The target is a NUDIX domain-containing protein from Micrococcales, possibly just one domain of it.

Target sequence: MRHRRGARVLLIDARDRVLLARGHDTDQPGRSWWFTIGGGVEPGESDRDAALREVLEETGLRLDPAGLEGPVWTRSAIFDFYRERCRQDEVFYLARLGDQHTSRPLTRDGWTEIEHDVVDEMRWFTLPELRTVTIEVFPAGLADLLEPLLDGWDGRTRHLGEATE

Starting minibinder: MSESEIEELLEILLKIMDKVDEAQIFLKELLREADRDGGGNSKDKEELRRILRRLRQIRRSLYFMLQNLIREYERYKREDDDEDDDD

Backbone model:
Amino acid sequence: MRHRRGARVLLIDARDRVLLARGHDTDQPGRSWWFTIGGGVEPGESDRDAALREVLEETGLRLDPAGLEGPVWTRSAIFDFYRERCRQDEVFYLARLGDQHTSRPLTRDGWTEIEHDVVDEMRWFTLPELRTVTIEVFPAGLADLLEPLLDGWDGRTRHLGEATE
Amino acid sequence: MSESEIEELLEILLKIMDKVDEAQIFLKELLREADRDGGGNSKDKEELRRILRRLRQIRRSLYFMLQNLIREYERYKREDDDEDDDD
Repeated sequence: MRHRRGARVLLIDARDRVLLARGHDTDQPGRSWWFTIGGGVEPGESDRDAALREVLEETGLRLDPAGLEGPVWTRSAIFDFYRERCRQDEVFYLARLGDQHTSRPLTRDGWTEIEHDVVDEMRWFTLPELRTVTIEVFPAGLADLLEPLLDGWDGRTRHLGEATE
Repeated sequence: MSESEIEELLEILLKIMDKVDEAQIFLKELLREADRDGGGNSKDKEELRRILRRLRQIRRSLYFMLQNLIREYERYKREDDDEDDDD
């Protein structure tokens, strides 16, 4: 069974806004969606190190490793192909930012050519703003999932359902 | 795109990512050997680092593509499951 791991980060600023990226479907240009910062775990890399690296690469922000809480959520996707079963696991961390939030510009210097082509922007959302978004947001139900974390993480990892992913 | 076409692309993309992972592991091993041998040729190490950085960028792009295809696959299965269940 082929197994892939990803690490994502819920970046929260001092105004309780979460940072998301928006990408689009090249075949259907009007179809786009918001998603959390993060990416694949590299060979020999821990989930936490991947989370820190992905934030730096995608946003230019260098997080304090001691401030990375989690995993706060996990989710799994399993795909049954003709001759092969593949598993993708993702973990989500929580990180609160201090003075380095939206008043300092994010950078796209670490983006690949494909990301520059299909990722349209990064944007900070309050929870009320996020609830008004009319396009898809991943993970589904992000605002409701995130709300209890804003009051403080209770130290328990929540396992998101496979069918909701 | 049809469900079987999405599945085939996902399978191919996962195999490509496996090969990129193999190349990354090999290059990291070469860099560790060069460091142990007392520094080695500094131009050779710099070249290996450049290649490794490029492979990491390729891997990030492939992972992004994989995530987009997974989202498309999951959306497709949700719509088909609803129709099948209603019959």

All structures and binding effects here are model predictions, and experiments might show otherwise.

Problem: In your opinion, do Tyr63Asp and Ile70Phe, in the binder's second helix, push predicted affinity up or down?

Solution: Up. Tyr63 lies against the target's Gly39, Gly40 and Gln88, whereas Asp63 forms a salt bridge with target Arg4 and hydrogen-bonds to the Gly40 backbone. The larger Phe70 keeps Ile70's contact with target Phe79 and adds Phe81 and Gln88. Either substitution could account for the gain, and this variant becomes the current lead.

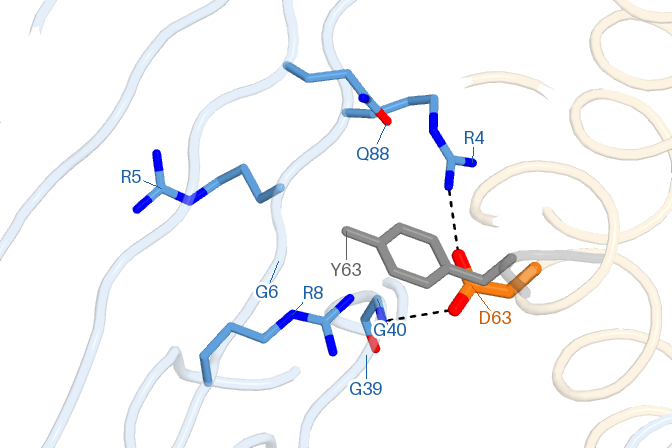
Tyr63Asp near target Arg4, Gly40 and Gln88, with the old side chain gray, the new one orange and target residues blue. Here and below, any dashes link polar atoms that lie close in one sampled model; the discussion ignores those that don't recur across predictions.

Problem: True or false: Asn68Asp with Arg71Gly weakens predicted binding.

Solution: True, greatly, and no reliable bound structure emerges. In the current lead, both second-helix residues touch target Trp33, and Arg71 also covers Phe35 and Phe138. Glycine probably leaves this aromatic patch bare and may loosen the helix.

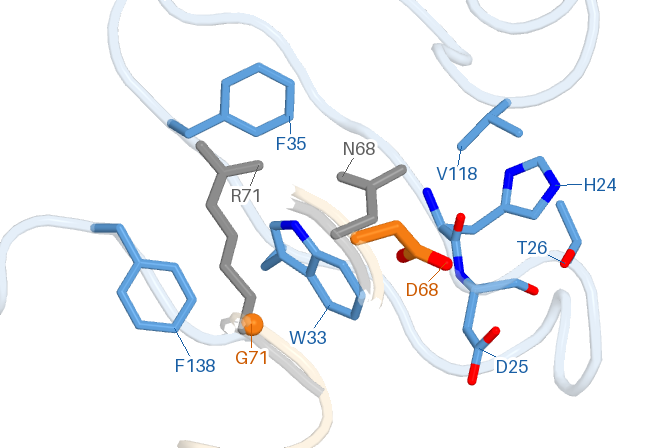
Asn68Asp and Arg71Gly, overlaid on the earlier pose, near target Trp33, Phe35 and Phe138.

Problem: Is predicted binding lost with Glu7Met, Lys15Asp and Lys19Gly, in the first helix?

Solution: No, it's gained. Met7 extends Glu7's contact with target Phe81 to Tyr82. Lys15 only grazes target Arg2, but Asp15 pairs with both Arg2 and Arg83, a plausible benefit of reversing the charge. Position 19 stays clear of the target. All three substitutions are carried forward.

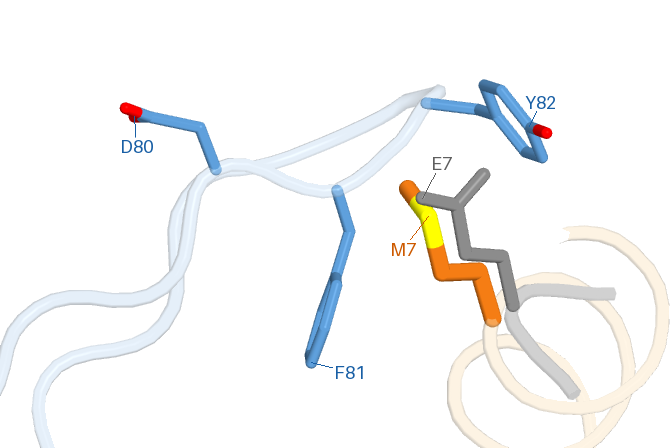
Glu7Met beside target Phe81 and Tyr82.

Problem: True or false: Glu11Lys, Gln57Arg and Arg59His change predicted binding very little.

Solution: False; it deteriorates. In the first helix, Glu11 hydrogen-bonds to the backbone of the target's Tyr82–Glu84 loop and pairs with Arg83. Lys11 loses these bonds and sits near the target's positive Arg2. In the second helix, His59 drops Arg59's hydrogen bond to the target's Val41 backbone, while position 57 hardly reaches the target either way.

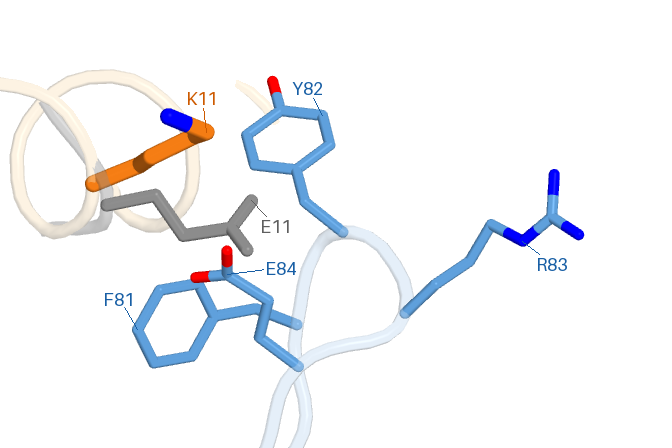
Glu11Lys beside target Tyr82, Arg83 and Glu84.

Problem: Would you expect Arg59Leu, Arg60Phe and Asp63Asn to move affinity up or down?

Solution: Down, steeply, with no dependable docking predicted. Binder Arg60 forms salt bridges with target Glu54, Glu57 and Glu115, which phenylalanine cannot replace. Leu59 cannot make Arg59's hydrogen bond, and Asn63 lacks the charge to pair with target Arg4. The damage may be shared.

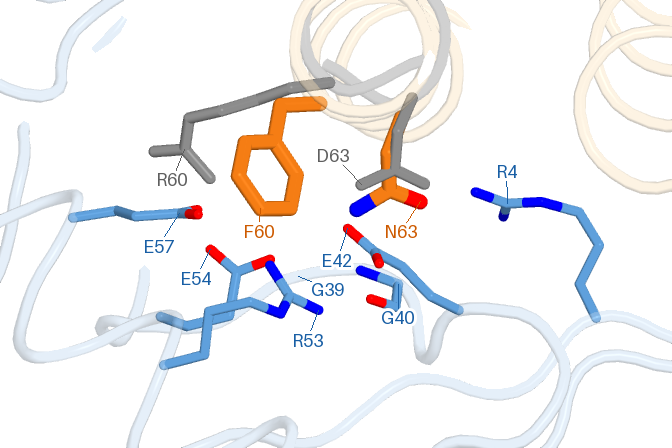
Arg60Phe and Asp63Asn, overlaid on the earlier pose, near target Arg4, Glu54 and Glu57.

Problem: True or false: Glu11Lys with Met65Ile makes a weaker binder in the model.

Solution: True. Lys11 finds a salt bridge with target Glu84 but gives up the loop's backbone hydrogen bonds, and binder Asp15 parts from target Arg83. Ile65, in the second helix, touches target Ile114 as methionine does. Neither substitution can be singled out.

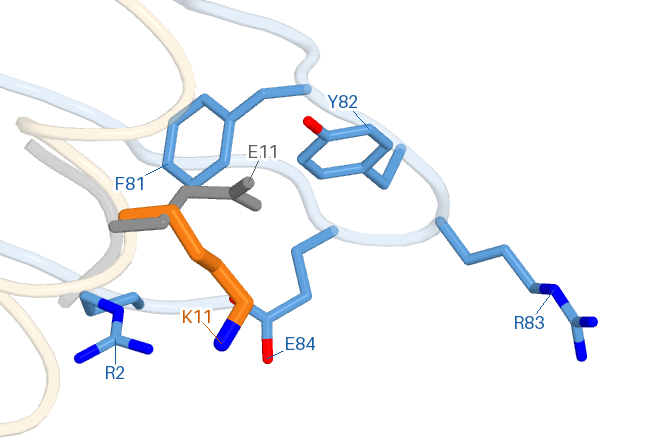
Glu11Lys near target Arg2, Phe81 and Glu84.

Problem: Is binding expected to be lost with Glu11Phe, Arg59Glu and Arg71Tyr?

Solution: Yes, it declines sharply. Phe11 trades hydrogen bonds for packing around target Phe79 and Phe81, while binder Leu10 and Leu14 lose touch with Phe81. Glu59 puts negative charge beside target Glu42, which likely repels it. Tyr71 retains target Phe138 but loses Trp33 and Phe35.

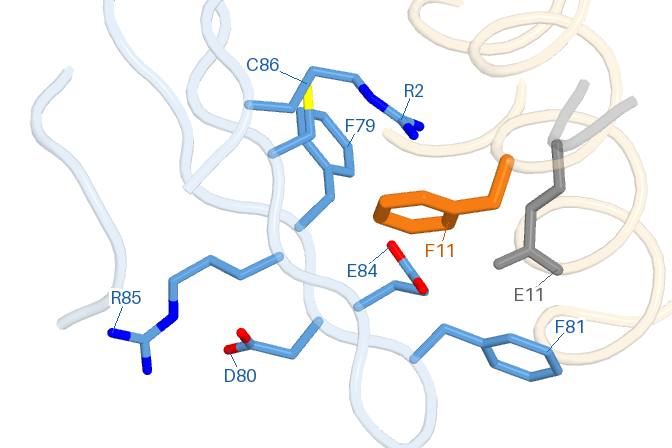
Glu11Phe among target Phe79, Phe81 and Cys86.

Problem: True or false: Glu11Arg, Phe70Val and Tyr73Val leave predicted binding nearly unchanged.

Solution: False; it worsens. Arg11 keeps only the contact with target Phe81. In the second helix, Phe70 and Tyr73 both cover target Phe79 and Phe81, but Val70 reaches only Phe79 and Val73 makes no lasting contact. Valine seems too short for this aromatic surface.

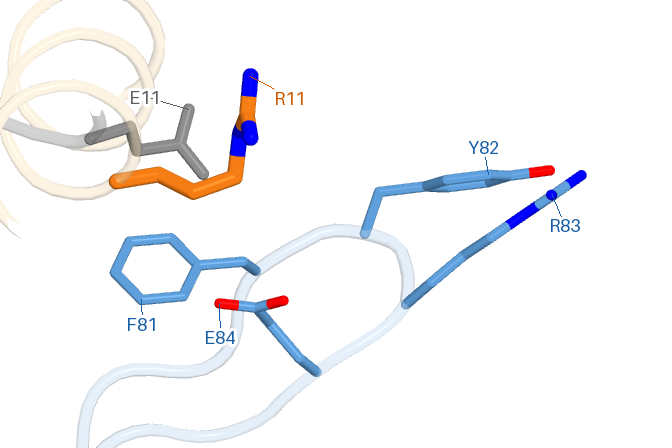
Glu11Arg beside target Phe81 and Arg83.

Problem: Which way do you think Arg59Tyr, Ser61Met and Asp63Gln push predicted affinity?

Solution: Far down, and the model cannot place the binder with confidence. The variant removes the arginine bonded to target Val41 and the charge paired with target Arg4. It also adds bulk where the second helix's small Ser61 meets target Thr112. Any of these could contribute.

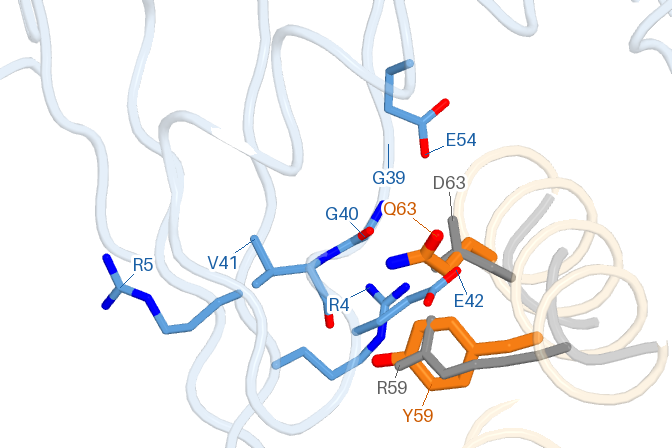
Arg59Tyr and Asp63Gln, overlaid on the earlier pose, near target Arg4, Val41 and Glu42.

Problem: True or false: Arg59Asp with Arg60His weakens computed binding.

Solution: True, severely, leaving no trustworthy bound arrangement. The binder's two arginines face an acidic region that includes target Glu42, Glu54, Glu57 and Glu115. Aspartate would bring the same charge, and histidine is shorter and mostly neutral, so lost charge complementarity is a likely cause.

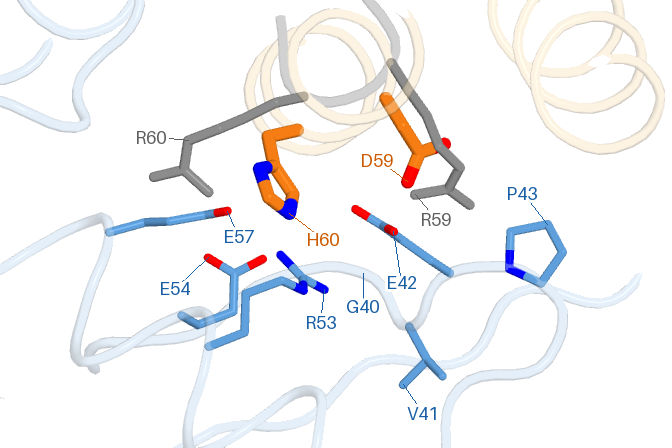
Arg59Asp and Arg60His, overlaid on the earlier pose, near target Glu42, Glu54 and Glu57.

Problem: Is predicted binding lost with Glu11Tyr and Leu66Ile?

Solution: No, it's preserved, and the current lead stays. Tyr11 rests against target Phe81 and Arg83 without glutamate's polar bonds, which therefore appear dispensable here. Ile66, in the second helix, keeps leucine's contact with target Arg4.

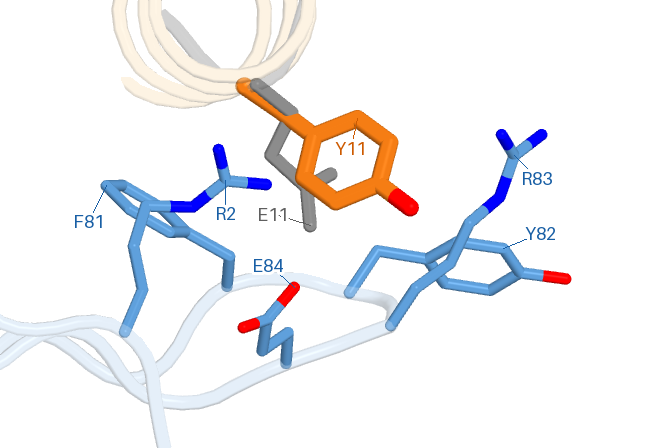
Glu11Tyr beside target Phe81 and Arg83.

Problem: True or false: Glu11Lys, Gln24Met and Arg56Lys change predicted binding very little.

Solution: True, so none is adopted. Lys11 again swaps backbone hydrogen bonds for a salt bridge with target Glu84. Met24, in the first helix, loses a hydrogen bond to target Glu42, and Lys56, in the second, loses salt bridges to target Glu42 and Glu57. The contacts don't explain why this costs so little.

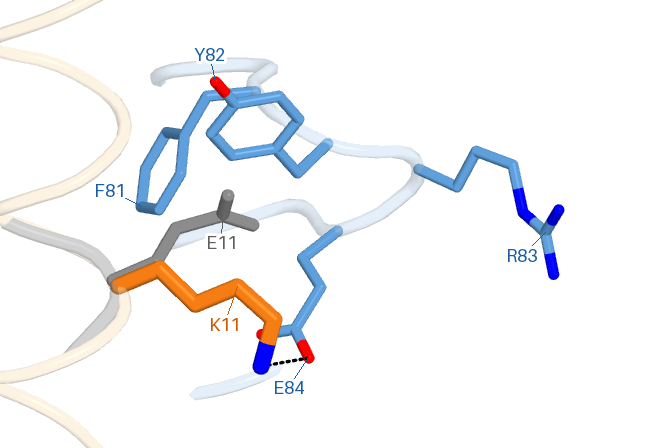
Glu11Lys beside target Phe81 and Glu84.

Problem: Do you think Arg56Lys, Asn68Gln and Glu72Lys, in the second helix, raise or lower predicted affinity?

Solution: They raise it, and all three enter the current lead. Glu72 sits against the target's like-charged Asp25, whereas Lys72 pairs with both Asp25 and Asp27, plausibly turning repulsion into attraction. Gln68 hydrogen-bonds to target Trp33 instead of the His24 backbone. Lys56 again loses its predecessor's salt bridges.

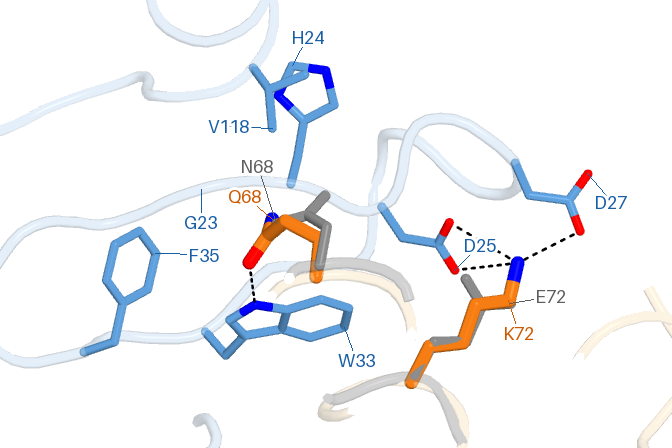
Asn68Gln and Glu72Lys near target Asp25, Asp27 and Trp33.

Problem: True or false: Gln57Arg with Lys77Arg makes a weaker binder in the model.

Solution: False, it becomes stronger, and both second-helix substitutions are kept. Gln57 has no steady partner, but Arg57 hydrogen-bonds to the backbone of target Gly110 and Trp111 and leans on Thr112. Binder Arg60 leaves Gly110 and gains salt bridges with target Glu54 and Glu58. Position 77 stays out of contact, so Arg57 is the likelier contributor, although it made no such bonds in its earlier variant.

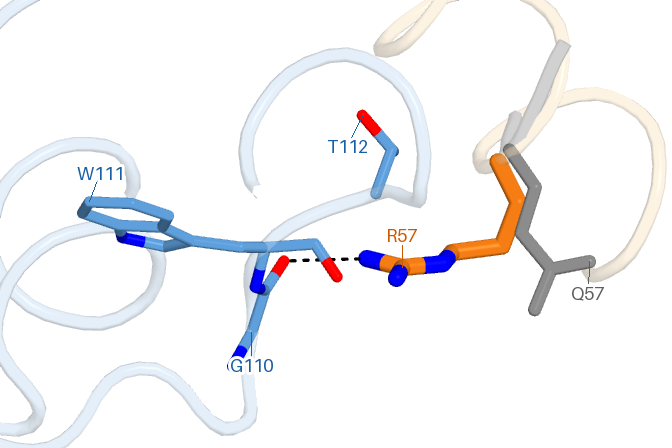
Gln57Arg beside target Gly110, Trp111 and Thr112.

Problem: Is computed binding lost with Gln24Ile, Arg60Lys and Arg75Tyr?

Solution: No, it holds, and the current lead is unchanged. Lys60 retains all of arginine's salt bridges, suggesting that positive charge is what matters there. Ile24 settles against target Pro43. Tyr75, late in the second helix, sheds a like-charge pairing with target Arg31 but also a contact with Trp33.

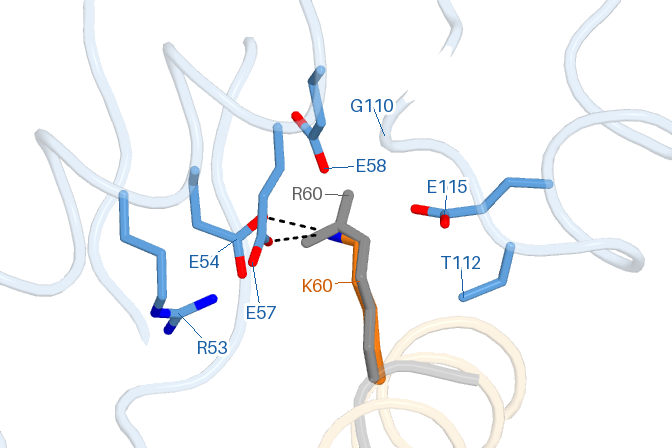
Arg60Lys among target Glu54, Glu57, Glu58 and Glu115.

Problem: True or false: Glu8Arg, Arg57Ala and Phe70Met have little effect on predicted binding.

Solution: False; it deteriorates. Ala57 cannot reach the target's Gly110–Thr112 loop, and Met70 keeps only target Phe79, losing Arg4, Phe81 and Gln88. In the first helix, Arg8 gains contact with target Tyr82, apparently too little to compensate.

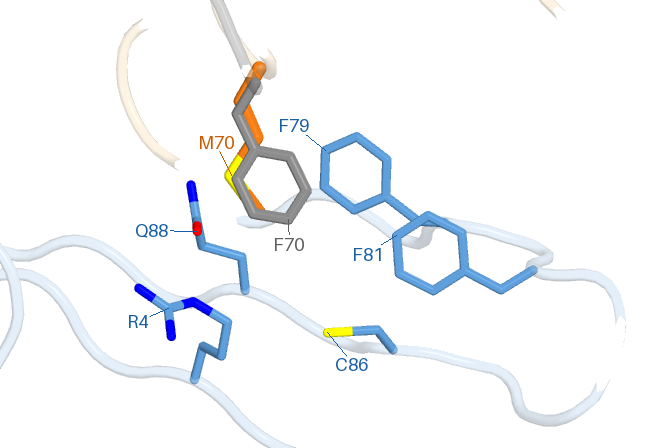
Phe70Met near target Arg4, Phe79, Phe81 and Gln88.

Problem: In your view, do Glu11Lys and Gln24Ile push predicted affinity up or down?

Solution: Neither direction, it seems, and neither is kept. Lys11 exchanges the loop's backbone hydrogen bonds for a salt bridge with target Glu84, and Ile24 adds packing against target Pro43. Lys11's mixed results suggest that its effect depends on the accompanying substitutions.

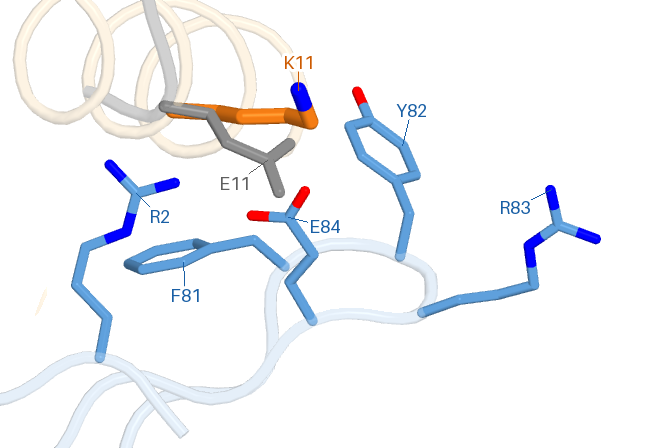
Glu11Lys near target Arg83 and Glu84.

Problem: True or false: Met65Leu, Lys72Glu and Glu74Arg, in the second helix, weaken predicted binding.

Solution: True. Glu72 gives up salt bridges with target Asp25 and Asp27 and restores the like-charge pairing. Arg74 touches target Phe79 and Glu165 but approaches the target's positive Arg75. Leu65 still meets target Ile114, while binder Gln68 loses target Trp33. The charge mismatches are plausible causes.

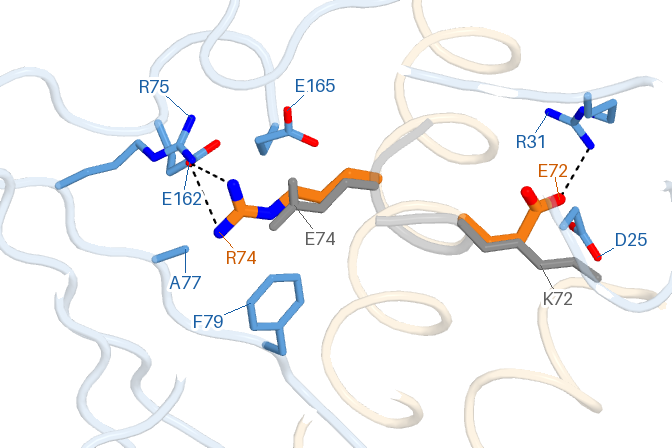
Lys72Glu and Glu74Arg near target Asp25, Arg75 and Phe79.

The best design is the variant that introduces Gln57Arg and Lys77Arg. It also carries Glu7Met, Lys15Asp, Lys19Gly, Arg56Lys, Tyr63Asp, Asn68Gln, Ile70Phe and Glu72Lys, and is predicted to bind far better than the starting design, with a confidently modelled interface.

Final sequence: MSESEIMELLEILLDIMDGVDEAQIFLKELLREADRDGGGNSKDKEELRRILRRLKRIRRSLDFMLQQLFRKYERYRREDDDEDDDD

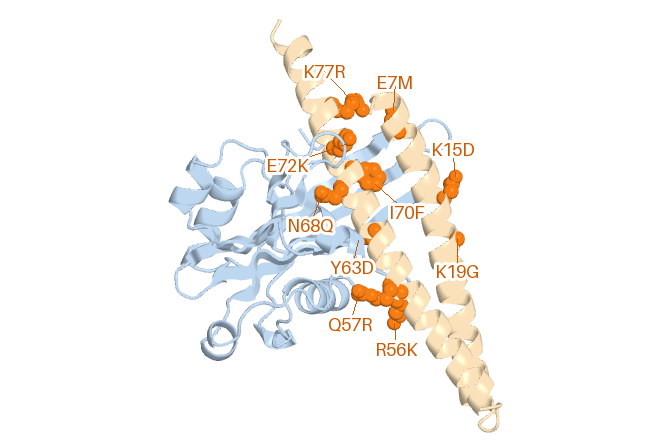
The final complex, with the target pale blue, the binder pale orange and side chains that differ from the start as orange spheres.

The predictions favor charges matched to each patch, though substitutions come in groups and individual roles remain inferences. On the binder, that means arginine or lysine at 60 for the target's glutamate cluster, lysine at 72 for target Asp25 and Asp27, and aspartate at 63 and 15 for target Arg4, Arg2 and Arg83. Arginines at 57 and 59 supply hydrogen bonds to the target's backbone.

They also favor large side chains on the target's aromatic surfaces: binder Met7, Phe70 and Tyr73 around target Phe79, Phe81 and Tyr82, and binder Gln68 and Arg71 at target Trp33. Binder positions 11, 24 and 56 tolerate some change. The models argue against replacing binder Arg59 or Arg71, removing the charge at 60 or 63, putting an acid at 72, or shrinking the aromatic residues at 70 and 73.